How does an antibody hold a surface where leucine and valine lie among long, charged side chains? That is the problem posed by this largely helical site on a phage regulatory protein from Bacillota. Its lysines and arginine offer both hydrocarbon stems and positive tips, so either a nonpolar or an acidic partner might suit them.

Target sequence: MGDVELRKLRTKLGYTQETLGERIGVEQPYISRLENGEIEFMTIGKLKKLSHALQVHPVKLLEILLKEERKGKKNGCL

Starting antibody Fv: VH: QVQLVQSGAEVKKPGASVKVSCKGSGYTFTDLAIHWVRQAPGQRLEWIGEILTESGKAKYNQKFKGRVTLTVDISASTAYMELSSLRSEDTAVYYCARPPDYDTDRSTEIWGQGTLVTVSS VL: DVVMTQSPLSLPVTPGEPASISCRSSQSLLIIEDINYLNWYLQKPGQSPQLLIYGASNRVSGVPDRFSGSGSGTDFTLKISRVEAEDVGVYYCMQGLQMPFTFGQGTKVEIK

The two are predicted to dock like this:
């Protein structure tokens, strides 16, 4: 099972959710929601900033985010 | 044309400070970080730090023990590196660099021309 | 700090012949199965460094096809399929995974 590529990428680059958020101009909960697959409100502008922060091409980053979205939907029962 | 243009060479005495400027042009300055790297004569490249040009937040190589300060002046599209308490081993060429802008097919990493800082008594 | 080790440190070459430069990191630079935080730079005599390869294998626009990067994890290689006179200079690998970012010692490529 590929655990959360976005979380793995963030932590290996030495970011907390808060410090990554600061780098791209968002608060910590925004990053937490992305890592849980909630990507519907992400703008292209934020995608570009995130791609620069993570040093990953935006197309590859979007691929990672879509993978997280799939995981989040499967786990989002109440 | 995208370029980074640095201030001219400096000669300093031990204990002094130096402030090197790096002016970006040909792109939106606040879109991309500025990194600072130095190279002492005959030595490898050494990363000094990174500044996020939009927020002014910086990260530093701890080797410099708080002697380095990175700043930006957004209105002038210029980044600055100040190194204090200079020692002779700080003699090096100092570079600024901008990472690739993935927004274009032709993007590459852009380096300034370098600024020689000589520290001698 | 992540230690980057290059070999050889000096590489005299005959024009038209291939060249190969090795870079090893003290820690894996691989995150998720295909992202490696390894860059290759060339510093030509009297010039600033220039980025050739990012992400271990991605050639920057405008870099000739004779340059290729490969490897993953801790072991990386830069190859020049046919060295030209303009390729002389010092080649550096760099890791961009953990701050401080760190460079290899450099490999001086020169015409013999």
């Amino acid at each position: 099972m590929g655990d959360v590529e976005l979380r793995k990428l963030r932590t290996k680059l030495g970011y907390t959710q808060e410090t990554l958020g600061e780098r791209i101009g968002v608060e910590q909960p925004y990053i937490s929601r992305l890592e849980n697959g909630e990507i519907e409100f992400m703008t292209i502008g934020k995608l570009k900033k995130l791609s620069h922060a993570l040093q990953v091409h935006p197309v590859k980053l979007l691929e990672i985010l879509l993978k997280e979205e799939r995981k989040g939907k499967k786990n989002g029962c109440l | 044309q995208v370029q980074l243009v640095q201030s001219g060479a400096e000669v300093k005495k031990p204990g002094a400070s130096v402030k090197v400027s790096c002016k970006g042009s040909g792109y939106t300055f606040t879109d991309l970080a500025i990194h600072w790297v130095r190279q002492a004569p005959g030595q490898r490249l050494e990363w000094i730090g990174e500044i996020l040009t939009e927020s002014g937040k910086a990260k530093y190589n701890q080797k410099f023990k708080g002697r380095v300060t990175l700043t930006v002046d957004i209105s002038a599209s210029t980044a600055y590196m100040e190194l204090s308490s200079l020692r002779s081993e700080d003699t090096a060429v100092y570079y600024c660099a901008r990472p690739p802008d993935y927004d274009t097919d032709r993007s590459t990493e852009i380096w300034g021309q370098g600024t020689l800082v000589t520290v001698s008594s | 700090d992540v230690v980057m080790t290059q070999s050889p440190l000096s590489l005299p070459v005959t024009p038209g012949e291939p060249a190969s430069i090795s870079c090893r990191s003290s820690q894996s630079l691989l995150i998720i199965e295909d992202i490696n935080y390894l860059n290759w730079y060339l510093q030509k005599p009297g010039q600033s460094p220039q980025l050739l390869i990012y992400g271990a294998s991605n050639r920057v626009s405008g870099v000739p096809d004779r340059f290729s990067g490969s490897g993953s994890g801790t072991d990386f290689t830069l190859k020049i399929s046919r060295v030209e006179a303009e390729d002389v200079g010092v080649y550096y690998c760099m890791q961009g995974l953990q701050m401080p970012f760190t460079f290899g010692q450099g490999t001086k490529v020169e015409i013999k």

Numbering runs sequentially along each chain, and binder residues are marked heavy or light. All structures and outcomes here come from computational predictions assessed at the interface, and none from measurement.

Q: What does light L97E, in CDR-L3, do to the starting design?

A: It is predicted to be strongly deleterious. Light Leu97 rests against the target's Lys12. Glutamate might seem a natural partner for lysine, but the variant cannot be placed reliably on the target. Leucine stays, and probably serves by covering the lysine's hydrocarbon stem.

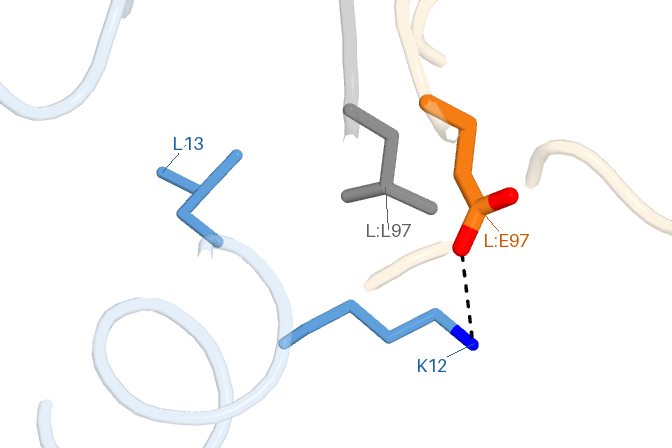
Light L97E is shown with the old side chain in gray, the new one in orange, and target Lys12 and Leu13 in blue. In every panel, a dashed line is a polar contact in that particular model; some don't hold up in repeat predictions, and the text doesn't count them.

Q: What happens with light I31V, in CDR-L1?

A: The modelled interface improves greatly, and this becomes the best design so far. Both side chains touch the target's Lys8, Leu9 and Lys12, so the contacts do not explain the gain. Valine, one carbon smaller, may fit more easily against that helix.

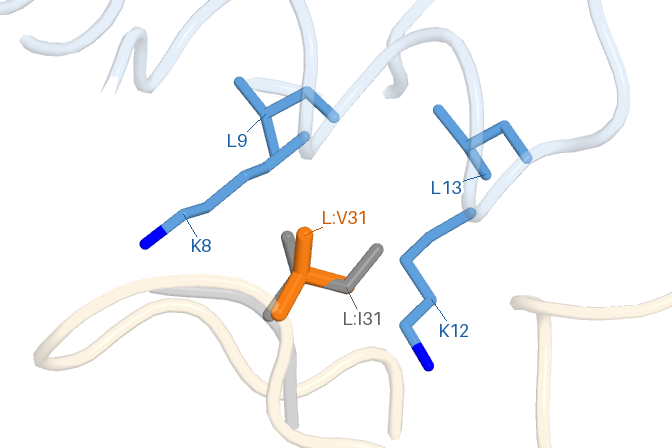
Light I31V is shown beside target Lys8, Leu9, Lys12 and Leu13.

Q: How do heavy L52Q in CDR-H2 and heavy Y102Q in CDR-H3 fare together?

A: The variant is predicted to bind far worse than the best design so far, and is dropped. Heavy Gln52 keeps leucine's contact with target Arg23 and adds a hydrogen bond. Heavy Tyr102 lies against target His52, His57 and Pro58; glutamine trades His57 for Ser51 and makes a backbone hydrogen bond with His52. Light Ile32 also loses target Lys8 and Ile64. The new hydrogen bonds apparently cannot replace nonpolar packing, though neither substitution can be blamed alone.

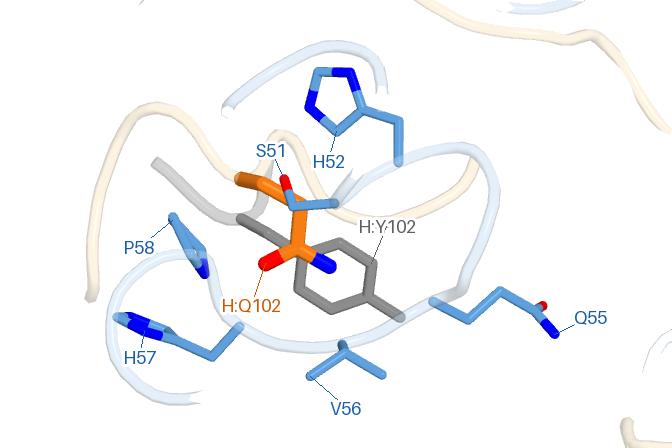
Heavy Y102Q is shown with target Ser51, His52, His57 and Pro58.

Q: What about pairing light I32L and Y37V in CDR-L1?

A: The predicted effect is strongly negative, and neither is kept. Before the change, light Ile32 touches target Glu5, Lys8, Leu9 and Ile64, while light Tyr37 meets target Leu9, Leu13 and Gln55 and hydrogen-bonds to the Leu54 backbone. Afterward there is no trustworthy bound arrangement to inspect, and this round cannot separate the two substitutions.

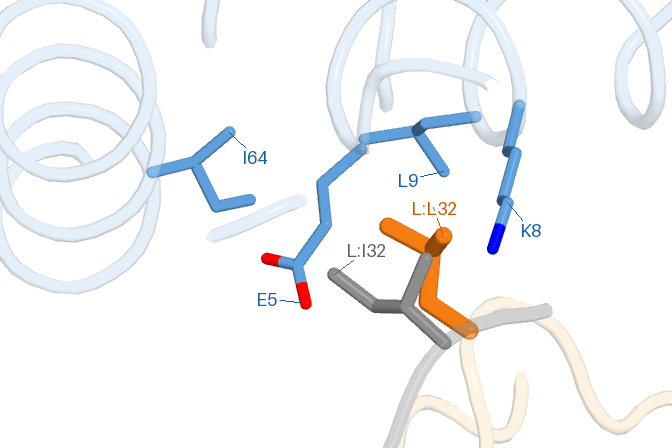
Light I32L is shown with target Glu5, Lys8, Leu9 and Ile64.

Q: What follows from adding a side chain with light G96T, in CDR-L3?

A: It is predicted to be beneficial and is carried forward. Light Gly96 hydrogen-bonds to target Gln55 through its backbone. Threonine preserves that bond and adds one from its hydroxyl, a good match for glutamine's amide and the likely source of the gain.

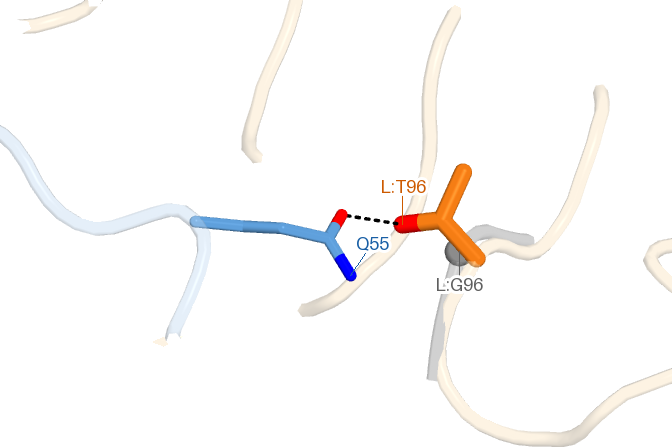
Light G96T is shown beside target Gln55.

Q: How does the design respond to light V31E?

A: The modelled interface deteriorates sharply, so valine remains. Where light Val31 touches target Lys8, Leu9 and Lys12, glutamate reaches only Lys12. Light Ile35 also loses target Leu9, and light Leu97 loses target Leu13. Despite its lysines, this patch seems to behave as a nonpolar surface, where burying a carboxylate is costly.

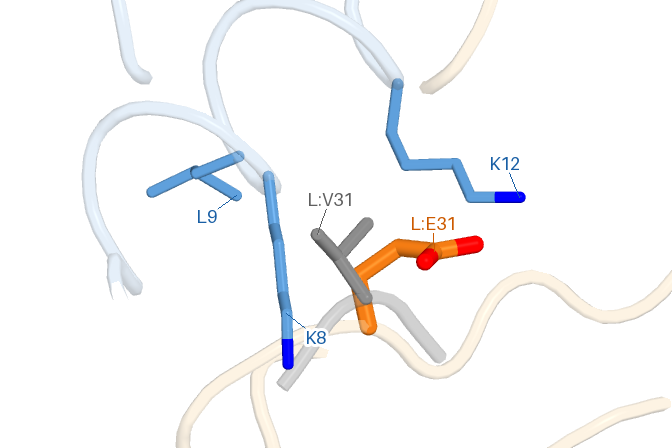
Light V31E is shown with target Lys8, Leu9 and Lys12.

Q: What does lengthening an acid in CDR-H3, with heavy D105E, do?

A: It is predicted to be neutral. Neither side chain makes lasting contact with the target, so the extra carbon presumably has little to act on. Aspartate is retained.

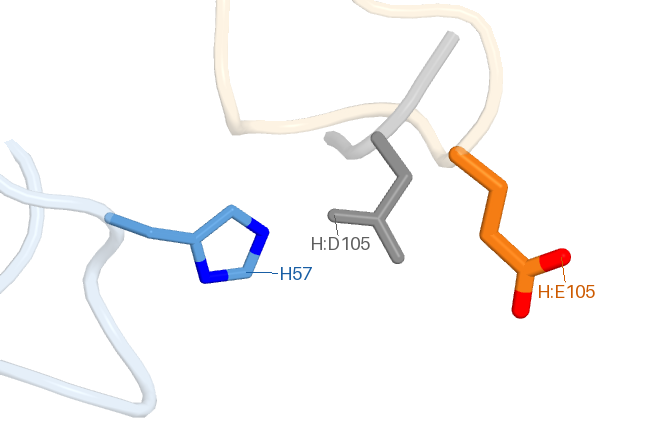
Heavy D105E is shown with target His57.

Q: What comes of combining heavy P100I in CDR-H3 with light E33K in CDR-L1?

A: The pair is predicted to be helpful, and both join the best design so far. Heavy position 100 only grazes target His52, as proline or isoleucine, and light position 33 has no stable contact before or after. The contacts leave the gain unexplained. Altered loop flexibility or overall charge could contribute, but neither substitution can be credited alone.

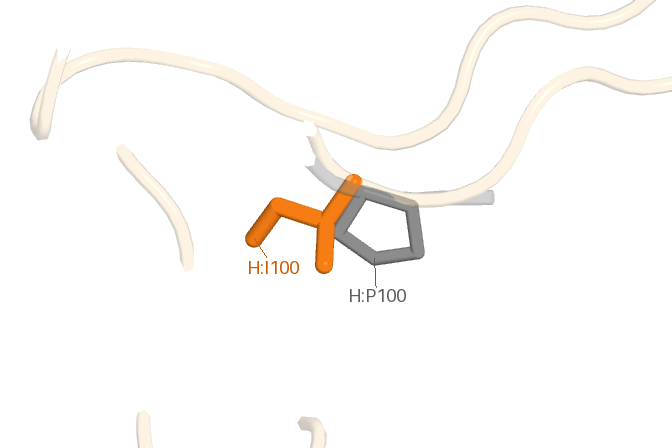
Heavy P100I is shown with no target residue near enough to draw.

Q: What if heavy Y102F removes the tyrosine's hydroxyl?

A: The substitution is predicted to be harmless, but brings no gain, so tyrosine stays. Phenylalanine covers the same target residues, His52, Val56, His57 and Pro58, and adds a backbone hydrogen bond with His52. This suggests that the ring does the useful work.

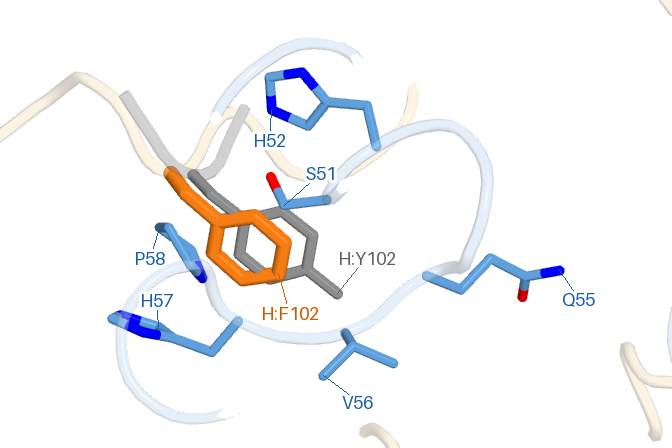
Heavy Y102F is shown with target His52, Val56, His57 and Pro58.

Q: How does light I32L fare by itself?

A: Its predicted effect is neutral, and isoleucine is kept. Leucine still meets target Glu5, Lys8 and Leu9, giving up Ile64 at no evident cost. The earlier paired loss therefore more likely comes from light Y37V, or from the combination.

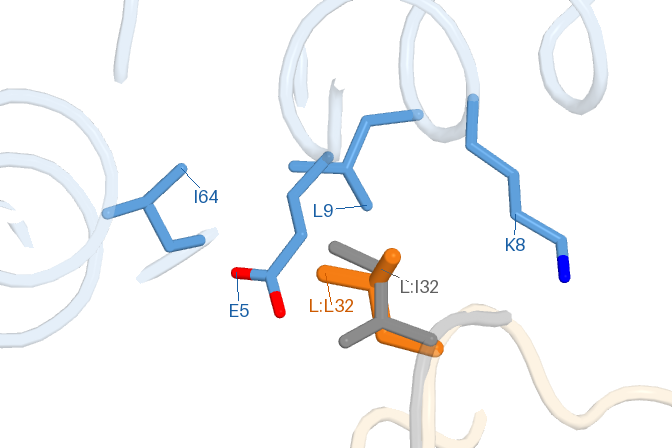
Light I32L is shown beside target Glu5, Lys8, Leu9 and Ile64.

Q: What does shortening an acid in CDR-H2, with heavy E54D, do?

A: The variant is predicted to bind about as well, and glutamate remains. Either acid forms a salt bridge with target Lys49, whose flexible side chain can probably absorb the difference in reach.

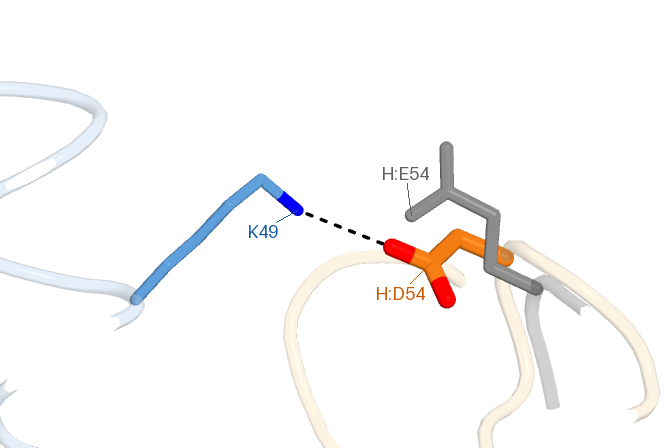
Heavy E54D is shown with target Lys49.

Q: What happens when heavy Y102S accompanies light L97I?

A: The combination is predicted to be harmful and is set aside. Serine only brushes target Ser51, His52, His57 and Pro58, where the tyrosine ring gives broad coverage. Light Ile97 keeps target Lys12 but loses leucine's contact with Leu13. Packing thins in both places, and either or both could be responsible.

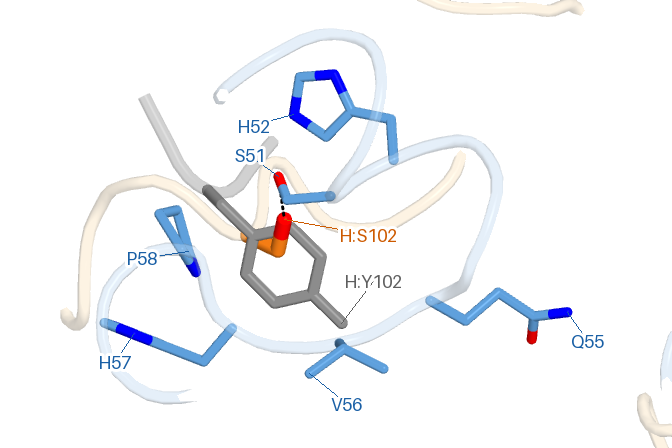
Heavy Y102S is shown with target Ser51, His52, His57 and Pro58.

Q: How do heavy E50Q, in CDR-H2, and light Y37H fare together?

A: They are predicted to be highly deleterious, and neither is adopted. No dependable model of the complex emerges. Glutamine lacks the charge that pairs heavy Glu50 with target Arg23, and histidine may be too short to reach the target's Leu54 backbone as light Tyr37 does. Both are plausible causes.

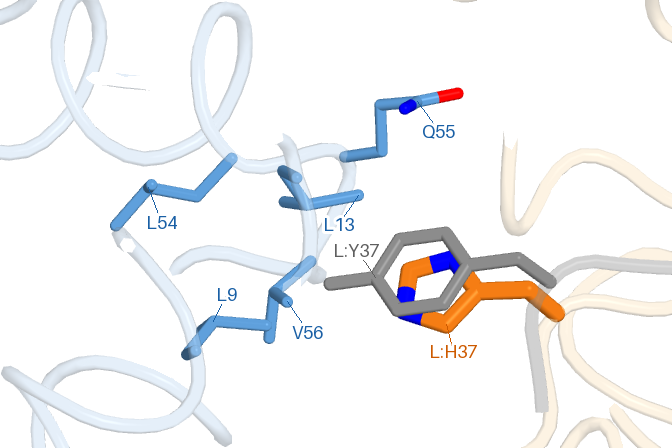
Light Y37H is shown with target Leu13, Leu54 and Gln55.

Q: What is the effect of removing a positive charge with light K33Q?

A: The modelled interface is essentially as good as before, and lysine stays. Neither residue holds a steady contact with the target. The earlier gain involving light E33K thus seems not to require a positive charge here.

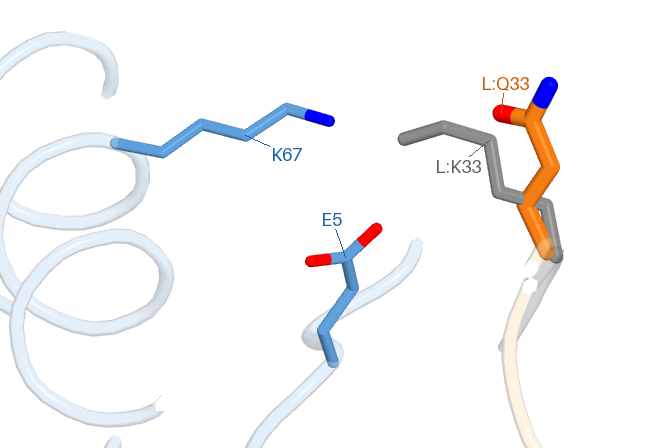
Light K33Q is shown with target Glu5 and Lys67.

Q: What about light K33H together with light Y37V?

A: This variant is predicted to bind worse and is discarded. Light His33 newly touches and hydrogen-bonds to target Glu5. Light Val37 keeps target Gln55 but loses Leu13 and the bond to the Leu54 backbone. Neighbors change too: light Val31 trades target Lys8 for Leu13, light Ile32 loses target Glu5, and light Asp34 loses its salt bridge with target Lys60. Every round replacing light Tyr37 has a negative predicted effect, which suggests that it matters, although it is never changed alone.

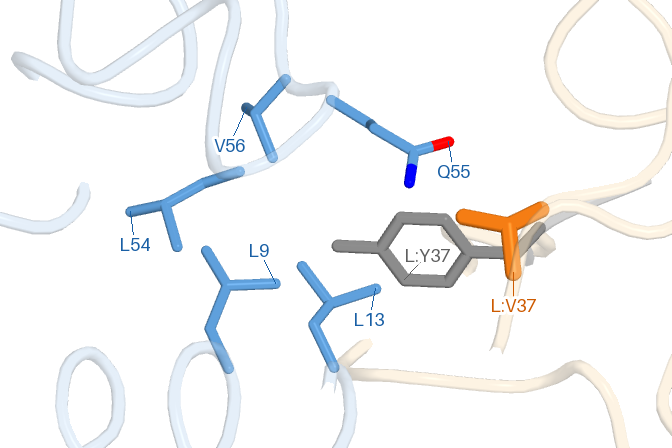
Light Y37V is shown with target Leu13, Leu54 and Gln55.

Q: What does heavy E50T do?

A: The predicted effect is negative, so glutamate is kept. Heavy Glu50 forms a salt bridge with target Arg23, whereas the short, uncharged threonine finds no lasting partner. As a single substitution, it supports the inference that this charge pair contributes.

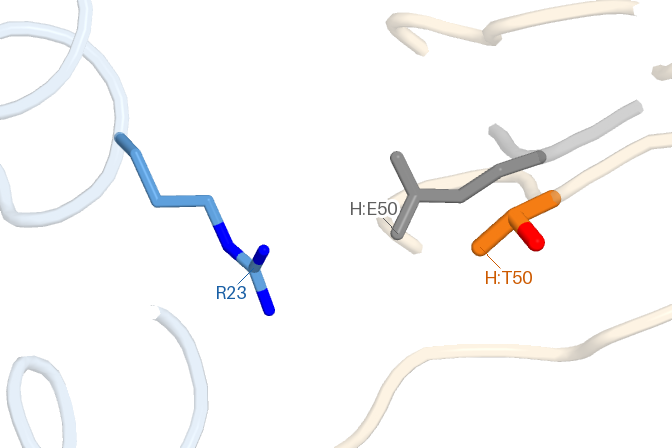
Heavy E50T is shown beside target Arg23.

The best design overall carries light I31V, E33K and G96T, plus heavy P100I. It is predicted to bind far better than the start, and its interface is modelled with confidence.

Final sequence: VH: QVQLVQSGAEVKKPGASVKVSCKGSGYTFTDLAIHWVRQAPGQRLEWIGEILTESGKAKYNQKFKGRVTLTVDISASTAYMELSSLRSEDTAVYYCARPIDYDTDRSTEIWGQGTLVTVSS VL: DVVMTQSPLSLPVTPGEPASISCRSSQSLLVIKDINYLNWYLQKPGQSPQLLIYGASNRVSGVPDRFSGSGSGTDFTLKISRVEAEDVGVYYCMQTLQMPFTFGQGTKVEIK

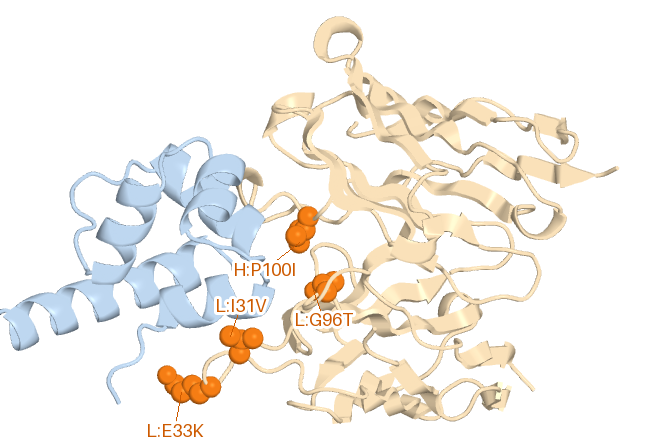
The whole final complex is shown with the target in pale blue, the binder in pale orange, and side chains that differ from the start as orange spheres.

Against the target's Lys8, Leu9, Lys12 and Leu13, the predictions favor nonpolar side chains: a compact valine at light 31, isoleucine or leucine at light 32, and leucine at light 97. Around target Leu54 and Gln55, they favor the hydrogen bonds of light Thr96 and, less certainly, light Tyr37. Heavy 102 appears to need an aromatic ring, tyrosine or phenylalanine, over target His52, Val56, His57 and Pro58.

Charge pairs complete the modelled interface. Glutamate is favored at heavy 50, opposite target Arg23, and either acid serves at heavy 54, opposite target Lys49. Light Asp34 pairs with target Lys60 and heavy Lys57 with target Glu22, though neither is tested. The predictions argue against placing glutamate at light 31 or 97 merely because lysines are near and, on the evidence of paired substitutions, against trading the tyrosines at heavy 102 and light 37 for smaller side chains.